Side-chain swaps in a minibinder against an SCP domain-containing protein from Polyangia

Target sequence: MWRALPLATLVALMASCSDGATSLRSGGGGGSSGDDGSSSGAPGSSGSAPGSSGSSTNPGGGSAAEICVATINEYRKTMGLAPYARWAEAEACSDGQAKSDGDKNAPHGAFGKCQEQGQNECPGFAGTPEKMITKCLEMMWGEGPGGGHYEAMASTRYTKVACGFATTAKGSVWSVQNFR

Starting binder, 65 residues: QEIISFEEFFEIMLEFNKYKKEMRKENKSFLSILKYFKIFIKKKGYNSKEYKELLKRFLWWLYNV

Here is the predicted structure of the unmutated complex.
């Protein structure tokens, strides 16, 4: 039995993964040694958003980005994992990735441009950014252990996440979730 | 024209998540998510073209998205 071939069954299928191979690399299997985080509810750390719907709002993030981070952290909480911090500084760059990828119909096509260590992507969903992101994240989490999207969401190797969004000319919504 | 629309695929994936929750209640081991997806869509009664398209979309979702 030759070792160089059988182990790479999935890797061989992903021959092009060296190009933007990202979602599966970050799966960690680190133990979830999540601390007892303080009570939830500090999205947008400084809380300088005036009059929004009880979420922190930044001009680049909007409520879709807040929903994205909050939804990921609700899933993490079910596993006793510490919440990811909102990586607001990367949100505008992440929006650009979603636009570039959506325009080219190429998931992960701009991977590596926002200093992310891992990326999940929602390619061309119907609805508004706020609605589609919860559907997409539910689908990702439902993969369970061993799923590349799930592993990024449940990882202990990252501390923060930036969510980006773009709507194509056809009206479909792309989103990336950049982990660092 | 696509055989399975993107919206249809999304709905099928959400139903698959429900199917997996039911299989967990039966205390079955989950060594391969692809194996469970194949079982699930065979039970749904898709024709051969639809079945192959769903498998292609599922693999694309897992490894390219």
């Amino acid at each position: 039995m030759w070792r160089a071939l059988p182990l790479a069954t999935l890797v061989a299928l992903m021959a092009s993964c060296s190009d933007g191979a990202t979602s599966l690399r970050s799966g960690g299997g680190g133990g979830s040694s999540g601390d007892d985080g303080s009570s939830s509810g500090a999205p947008g750390s400084s809380g300088s958003a005036p009059g929004s719907s009880g979420s922190s709002t930044n001009p680049g993030g909007g409520s879709a980005a807040e929903i994205c981070v909050a939804t990921i952290n609700e899933y993490r909480k079910t596993m006793g994992l510490a919440p990811y911090a909102r990586w607001a500084e990367a949100e505008a760059c992440s929006d650009g990735q979603a636009k570039s990828d959506g325009d080219k119909n190429a998931p992960h096509g701009a991977f590596g441009k926002c200093q992310e260590q891992g990326q999940n992507e929602c390619p061309g969903f119907a609805g508004t950014p706020e609605k589609m992101i919860t559907k997409c994240l539910e689908m990702m989490w439902g993969e369970g252990p061993g799923g590349g999207h799930y592993e990024a969401m449940a990882s202990t190797r990252y501390t923060k996440v930036a969510c980006g969004f773009a709507t194509t000319a056809k009206g479909s919504v792309w989103s990336v979730q950049n982990f660092r | 024209q696509e055989i399975i629309s993107f919206e249809e695929f999304f709905e099928i994936m959400l139903e698959f998540n429900k199917y997996k929750k039911e299989m967990r209640k039966e205390n079955k081991s989950f060594l391969s998510i692809l194996k469970y997806f194949k079982i699930f869509i065979k039970k749904k009664g898709y024709n051969s073209k639809e079945y192959k398209e769903l498998l292609k979309r599922f693999l694309w979702w897992l490894y390219n998205v």

The site combines a target helix bearing Lys135, Glu138, Met139 and Glu143, strand residues Glu121, Pro123 and Phe125, and the nearby His108 and His149. The starting binder lays its first helix against Phe125 and Met139, while its third helix sets Trp61 among Phe125, Met139, Met140 and His149. All structures and binding effects here are computed by a predictive model, not measured. Each mutant is built from, and compared with, the best design so far, called the reference.

1. In this binder, F6S+N64S is predicted to boost binding greatly. In the first helix, Phe6 lay against target Gly124, whereas Ser6 meets target Phe125 and Ala126 and hydrogen-bonds to the Ala126 backbone. In the third, Asn64 only grazed target Pro107 and His108. Ser64 nestles against target Glu121 and Pro123, hydrogen-bonding to Glu121, His108 and His149. As the pose shifts, binder Phe9 reaches Phe125 and Trp60 bonds to target Asn105, although Lys20 loses a hydrogen bond. Small polar side chains plausibly allow a closer approach, but neither swap can be credited alone. This mutant becomes the reference.

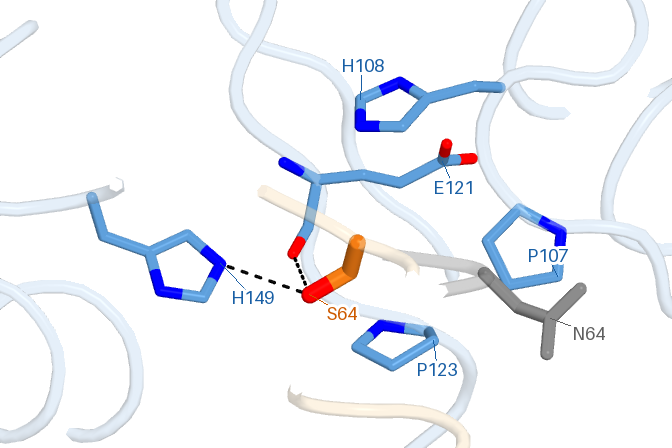
N64S beside target Pro107, His108, Glu121, Pro123 and His149, with the old binder laid onto the new pose; the old side chain is gray, the new one orange and the target's residues blue. Here and below, any dashes link polar atoms that lie close in one sampled model; the discussion ignores those that don't recur across predictions.

2. F10Y+L59I reads as a large loss for predicted binding. Phe10, in the binder's first helix, rests on target Phe125, Lys135 and Met139. Tyr10 adds a hydrogen bond to target Glu138 but leaves Phe125, as do binder Ser6 and Phe9. Position 59 has no steady contact before or after. Satisfying the hydroxyl may draw the helix off its nonpolar seat, though Ile59 could also disturb the third helix.

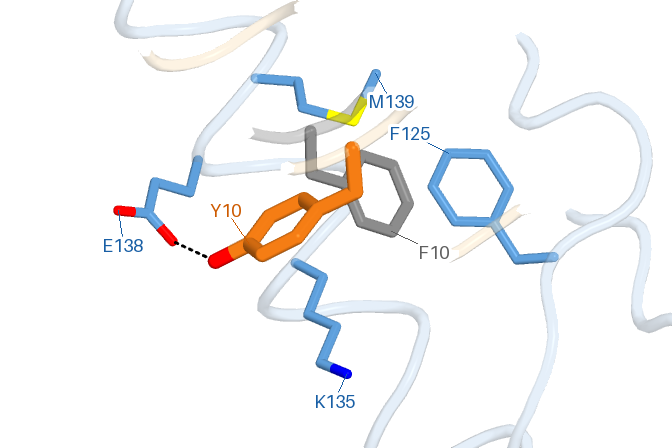
F10Y with target Phe125, Lys135, Glu138 and Met139.

3. If F10E+K20I is made, binding is expected to be much poorer. Glu10 keeps the neighbours of Phe10, adding a salt bridge to target Lys135 and a hydrogen bond to the Ala126 backbone, but binder Ser6 loses its hold on Phe125 and Ala126. Further along the first helix, Ile20 gives up the faint touch of Lys20 on target Glu143. A carboxylate is costly to strip of water, and the salt bridge may not repay that cost on a largely nonpolar patch.

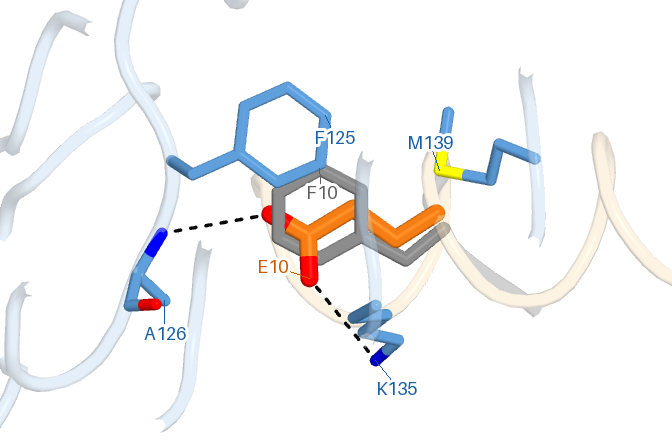
F10E with target Phe125, Ala126, Lys135 and Met139, the old binder laid onto the new pose.

4. Under K28Y+Y63F, the modelled interaction is strongly disfavoured. Tyr63, in the third helix, leans on target Leu13 and Pro107; Phe63 has only a backbone hydrogen bond to target His108. Loop residue 28 goes from no steady contact to brushing target Asp19. The binder also loses its Ser6 packing on Ala126, its Phe9 packing on Phe125 and its Trp60 bond to Asn105. The damage appears spread across the interface and cannot be assigned to either swap.

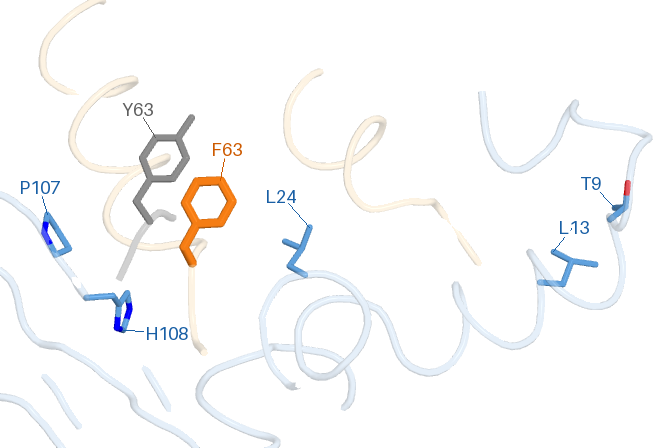
Y63F with target Thr9, Leu13, Leu24, Pro107 and His108.

5. Should the binder carry R24L, its predicted affinity falls sharply. Arg24 lies in the loop after the first helix and has no steady target contact, yet with leucine there the model cannot place the binder confidently. The contacts do not explain this. Trading a charged loop residue for a hydrophobic one may unsettle the binder itself.

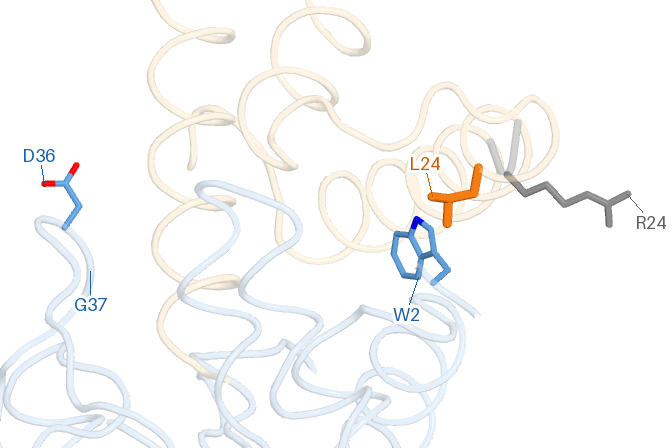
R24L with target Trp2, Asp36 and Gly37.

6. In this binder, E26Q leaves predicted binding about the same. Neither side chain at this loop position steadily touches the target. The amide keeps the size and polarity of the acid, and the lost charge seems to matter little. The reference stands.

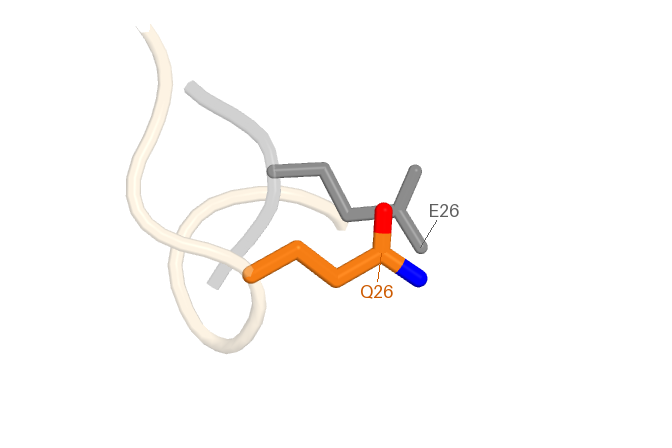
E26Q, with no target residue close enough to be drawn.

7. K18E looks like a non-event for computed binding. The swap reverses a charge on the binder's first helix, but neither residue has a steady target partner. Both suit helices and water, which probably explains the tolerance. The swap is not kept.

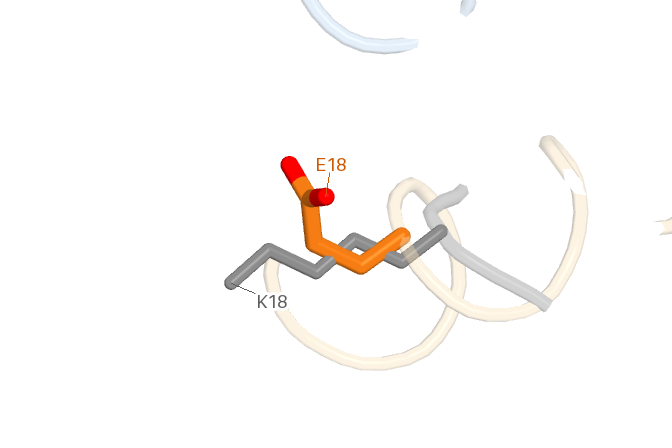
K18E, with no target residue close enough to be drawn.

8. If L59F+Y63R is made, binding is predicted to be poorer. Both positions lie in the third helix. Arg63 keeps the contact of Tyr63 with target Pro107 but exchanges target Leu13 for Leu24, and Phe59, like Leu59, finds no steady partner. A charged side chain may suit these nonpolar neighbours less well, or the bulkier Phe59 may alter the binder's own packing.

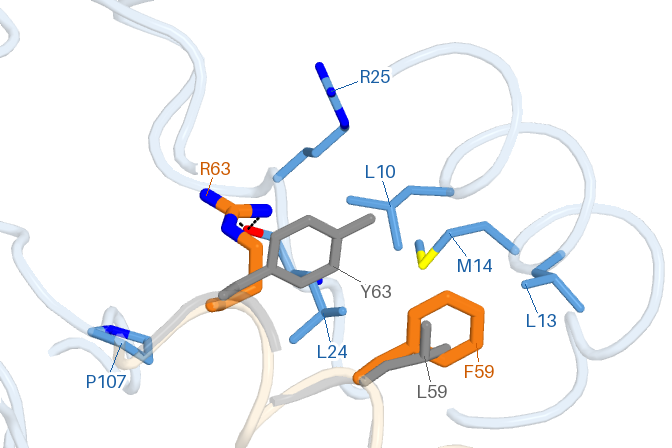
Y63R and L59F with target Leu10, Leu13, Met14, Leu24, Arg25 and Pro107, the old binder laid onto the new pose.

9. With K28A+R57Q, the modelled interaction is heavily disfavoured. Loop residue 28 stays clear of the target, while Gln57, in the third helix, loses the light touch of Arg57 on target Gly124 and Phe125. Binder Lys20 gains a hydrogen bond to the target Glu143 backbone, but Ser6 and Phe9 both slip off Phe125. Arg57 may help seat this edge of the interface, although its swap is not isolated.

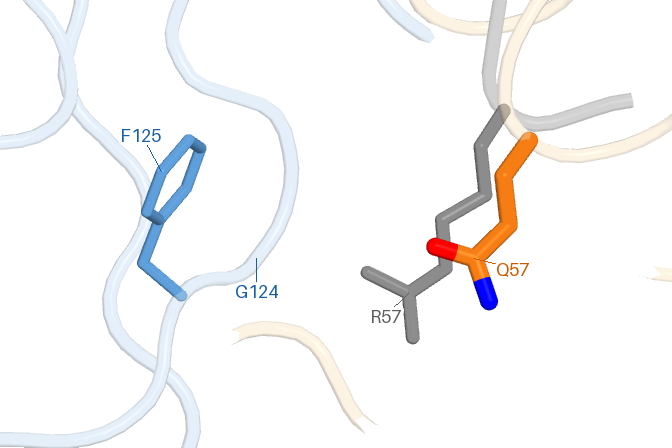
R57Q with target Gly124 and Phe125.

10. Should the binder carry V65A, its affinity is expected to rise. The terminal Val65 sits against target Gly148 and His149, with a backbone hydrogen bond to His108. Ala65 keeps all of this and adds a backbone bond to His149. Removing the branch probably lets the end of the chain settle closer to the histidines. This mutant becomes the reference, carrying F6S+N64S+V65A.

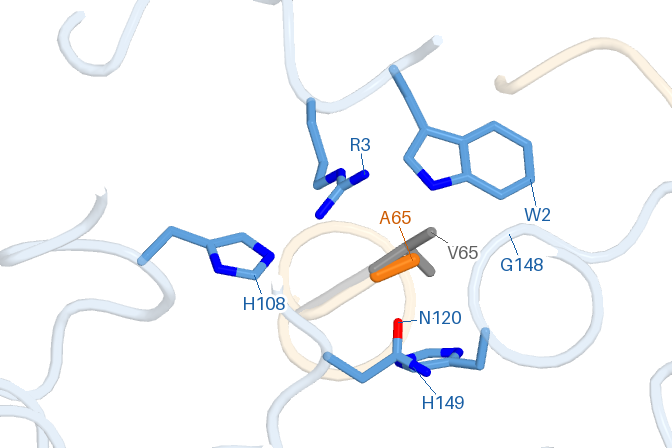
V65A with target His108, Asn120, Gly148 and His149, the old binder laid onto the new pose.

11. In this binder, F10A+Y63K is predicted to reduce binding. Ala10 still touches target Lys135 and Met139 but no longer reaches Phe125, which binder Phe9 also leaves. Tyr63 in the new reference rests on target Leu10 and Leu13; Lys63 loses both and keeps only the backbone bond to His108. A new salt bridge from binder Glu11 to Lys135 apparently fails to offset the lost nonpolar contact.

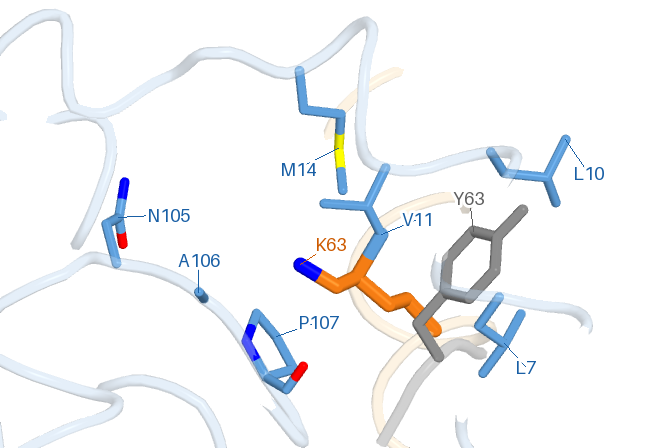
Y63K with target Leu7, Leu10, Val11, Met14, Asn105 and Pro107.

12. N27G+Y63K amounts to little change in predicted binding. Gly27 drops the faint loop contact of Asn27 with target Pro145 and Gly146, and Lys63 again gives up the two leucines while keeping the His108 bond. Binder Trp60 trades its bonds to target Asn105 for one to the Pro123 backbone and a contact with Trp174, and Arg24 bonds to the Pro145 backbone. Unless these changes compensate, the Tyr63 ring is dispensable, which points to F10A as the likelier cause in mutant 11. Neither swap is kept.

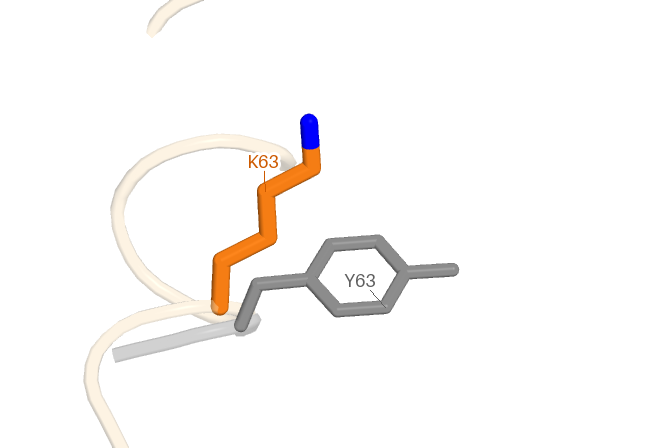
Y63K, with the old binder laid onto the new pose and no target residue close enough to be drawn.

13. If I4T+S5H is made, binding is expected to be weaker. Both positions precede the first helix and lack steady target contacts before and after. Nevertheless, binder Phe9 and Phe10 leave target Phe125 and Ser6 stops packing on Ala126, while Glu7 gains a salt bridge to target Lys135. Serine often caps the start of a helix, so losing Ser5 may change how this one is presented.

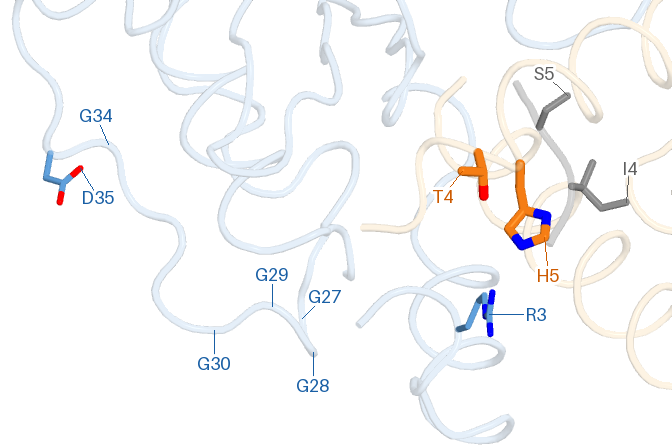
S5H and I4T with target Arg3, Gly27 to Gly30, Gly34 and Asp35.

14. Under W60L, the modelled interaction is essentially unaffected. Trp60, in the third helix, covers target Met14, Asn105, Pro107 and Pro123 and hydrogen-bonds to Asn105. Leu60 loses Met14 and the hydrogen bonds but keeps the other packing, and binder Ser64 gains contact with Pro107. Nonpolar cover for the prolines seems to be enough here. The reference keeps Trp60.

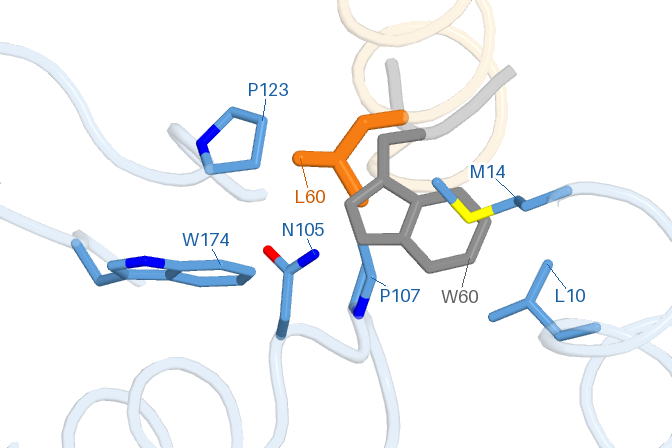
W60L with target Leu10, Met14, Asn105, Pro107, Pro123 and Trp174.

15. Should the binder carry F40L+Y63K, its computed affinity drops steeply. The binder adopts a different pose, in which Lys63 merely skims target Pro107 and His108, without the backbone bond or leucine contacts of Tyr63. Position 40, in the second helix, has no steady target contact either way. Since Y63K is tolerated in mutant 12, suspicion falls on F40L, which may weaken the packing that holds the helices together.

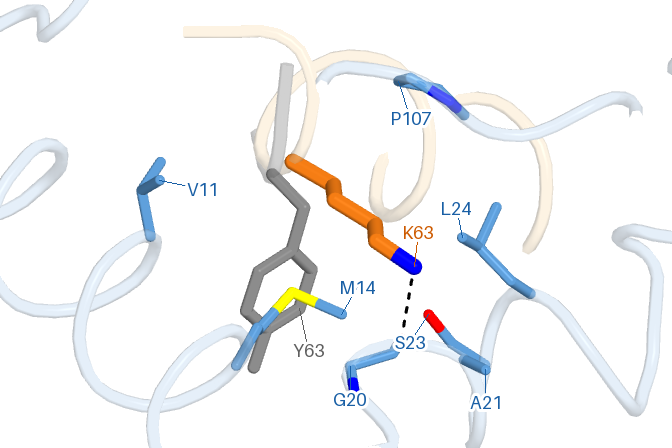
Y63K with target Val11, Met14, Leu24 and Pro107, the old binder laid onto the new pose.

16. In this binder, F10A+K56E lowers predicted binding. Ala10 again falls short of target Phe125, and binder Ser6 loses its packing and hydrogen bond, although Glu11 forms a salt bridge with target Lys135. Position 56, in the third helix, has no steady contact with either charge. The resemblance to mutant 11 suggests that the missing ring is responsible.

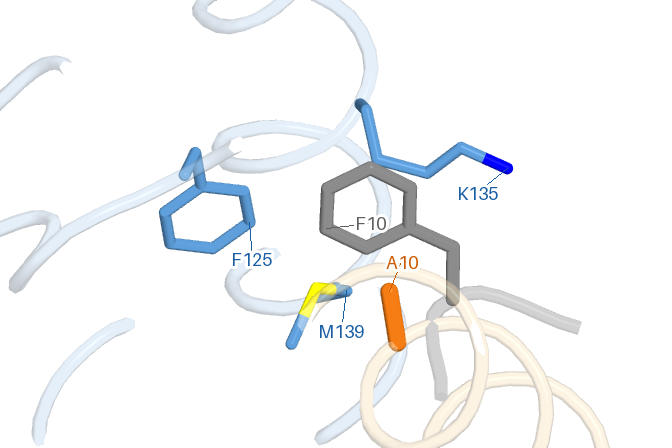
F10A with target Phe125, Lys135 and Met139.

The best design overall is mutant 10, F6S+N64S+V65A, which has a confidently modelled interface and is predicted to bind far better than the start.

Final binder: QEIISSEEFFEIMLEFNKYKKEMRKENKSFLSILKYFKIFIKKKGYNSKEYKELLKRFLWWLYSA

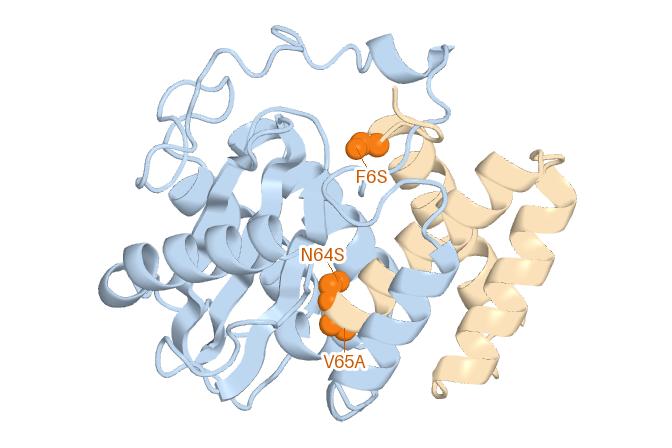
The whole final complex, with the target pale blue, the binder pale orange and the side chains that differ from the start as orange spheres.

The predictions favour a binder that holds two neighbouring parts of this target. The first is the nonpolar surface around target Phe125 and Met139, covered by binder Phe9, Phe10, Met13, Leu14 and Trp61, with a small Ser6 bonding to the Ala126 backbone and Asn17 to the Met139 backbone. Phenylalanine is preferred at position 10: mutants with tyrosine, glutamate or alanine there all fare worse, though each carries a second swap. Trp61, which also hydrogen-bonds to target Glu143, is never varied, so its importance is inferred from contacts alone.

The second part, around target His108, Glu121 and His149, favours small residues at the binder's end, Ser64 and Ala65, which bring the backbone within hydrogen-bonding reach. Nearby, position 60 accepts tryptophan or leucine over the target prolines, and position 63 tolerates lysine in one setting only.

The predictions argue against trading packing on target Phe125 for polar bonds to Lys135 or Glu138, and against swaps that dislodge binder Ser6 or Phe9. Lack of target contact does not make a position safe. K18E and E26Q are tolerated, but R24L is not, and binder Ile4, Ser5, Phe40 and Arg57 also deserve caution.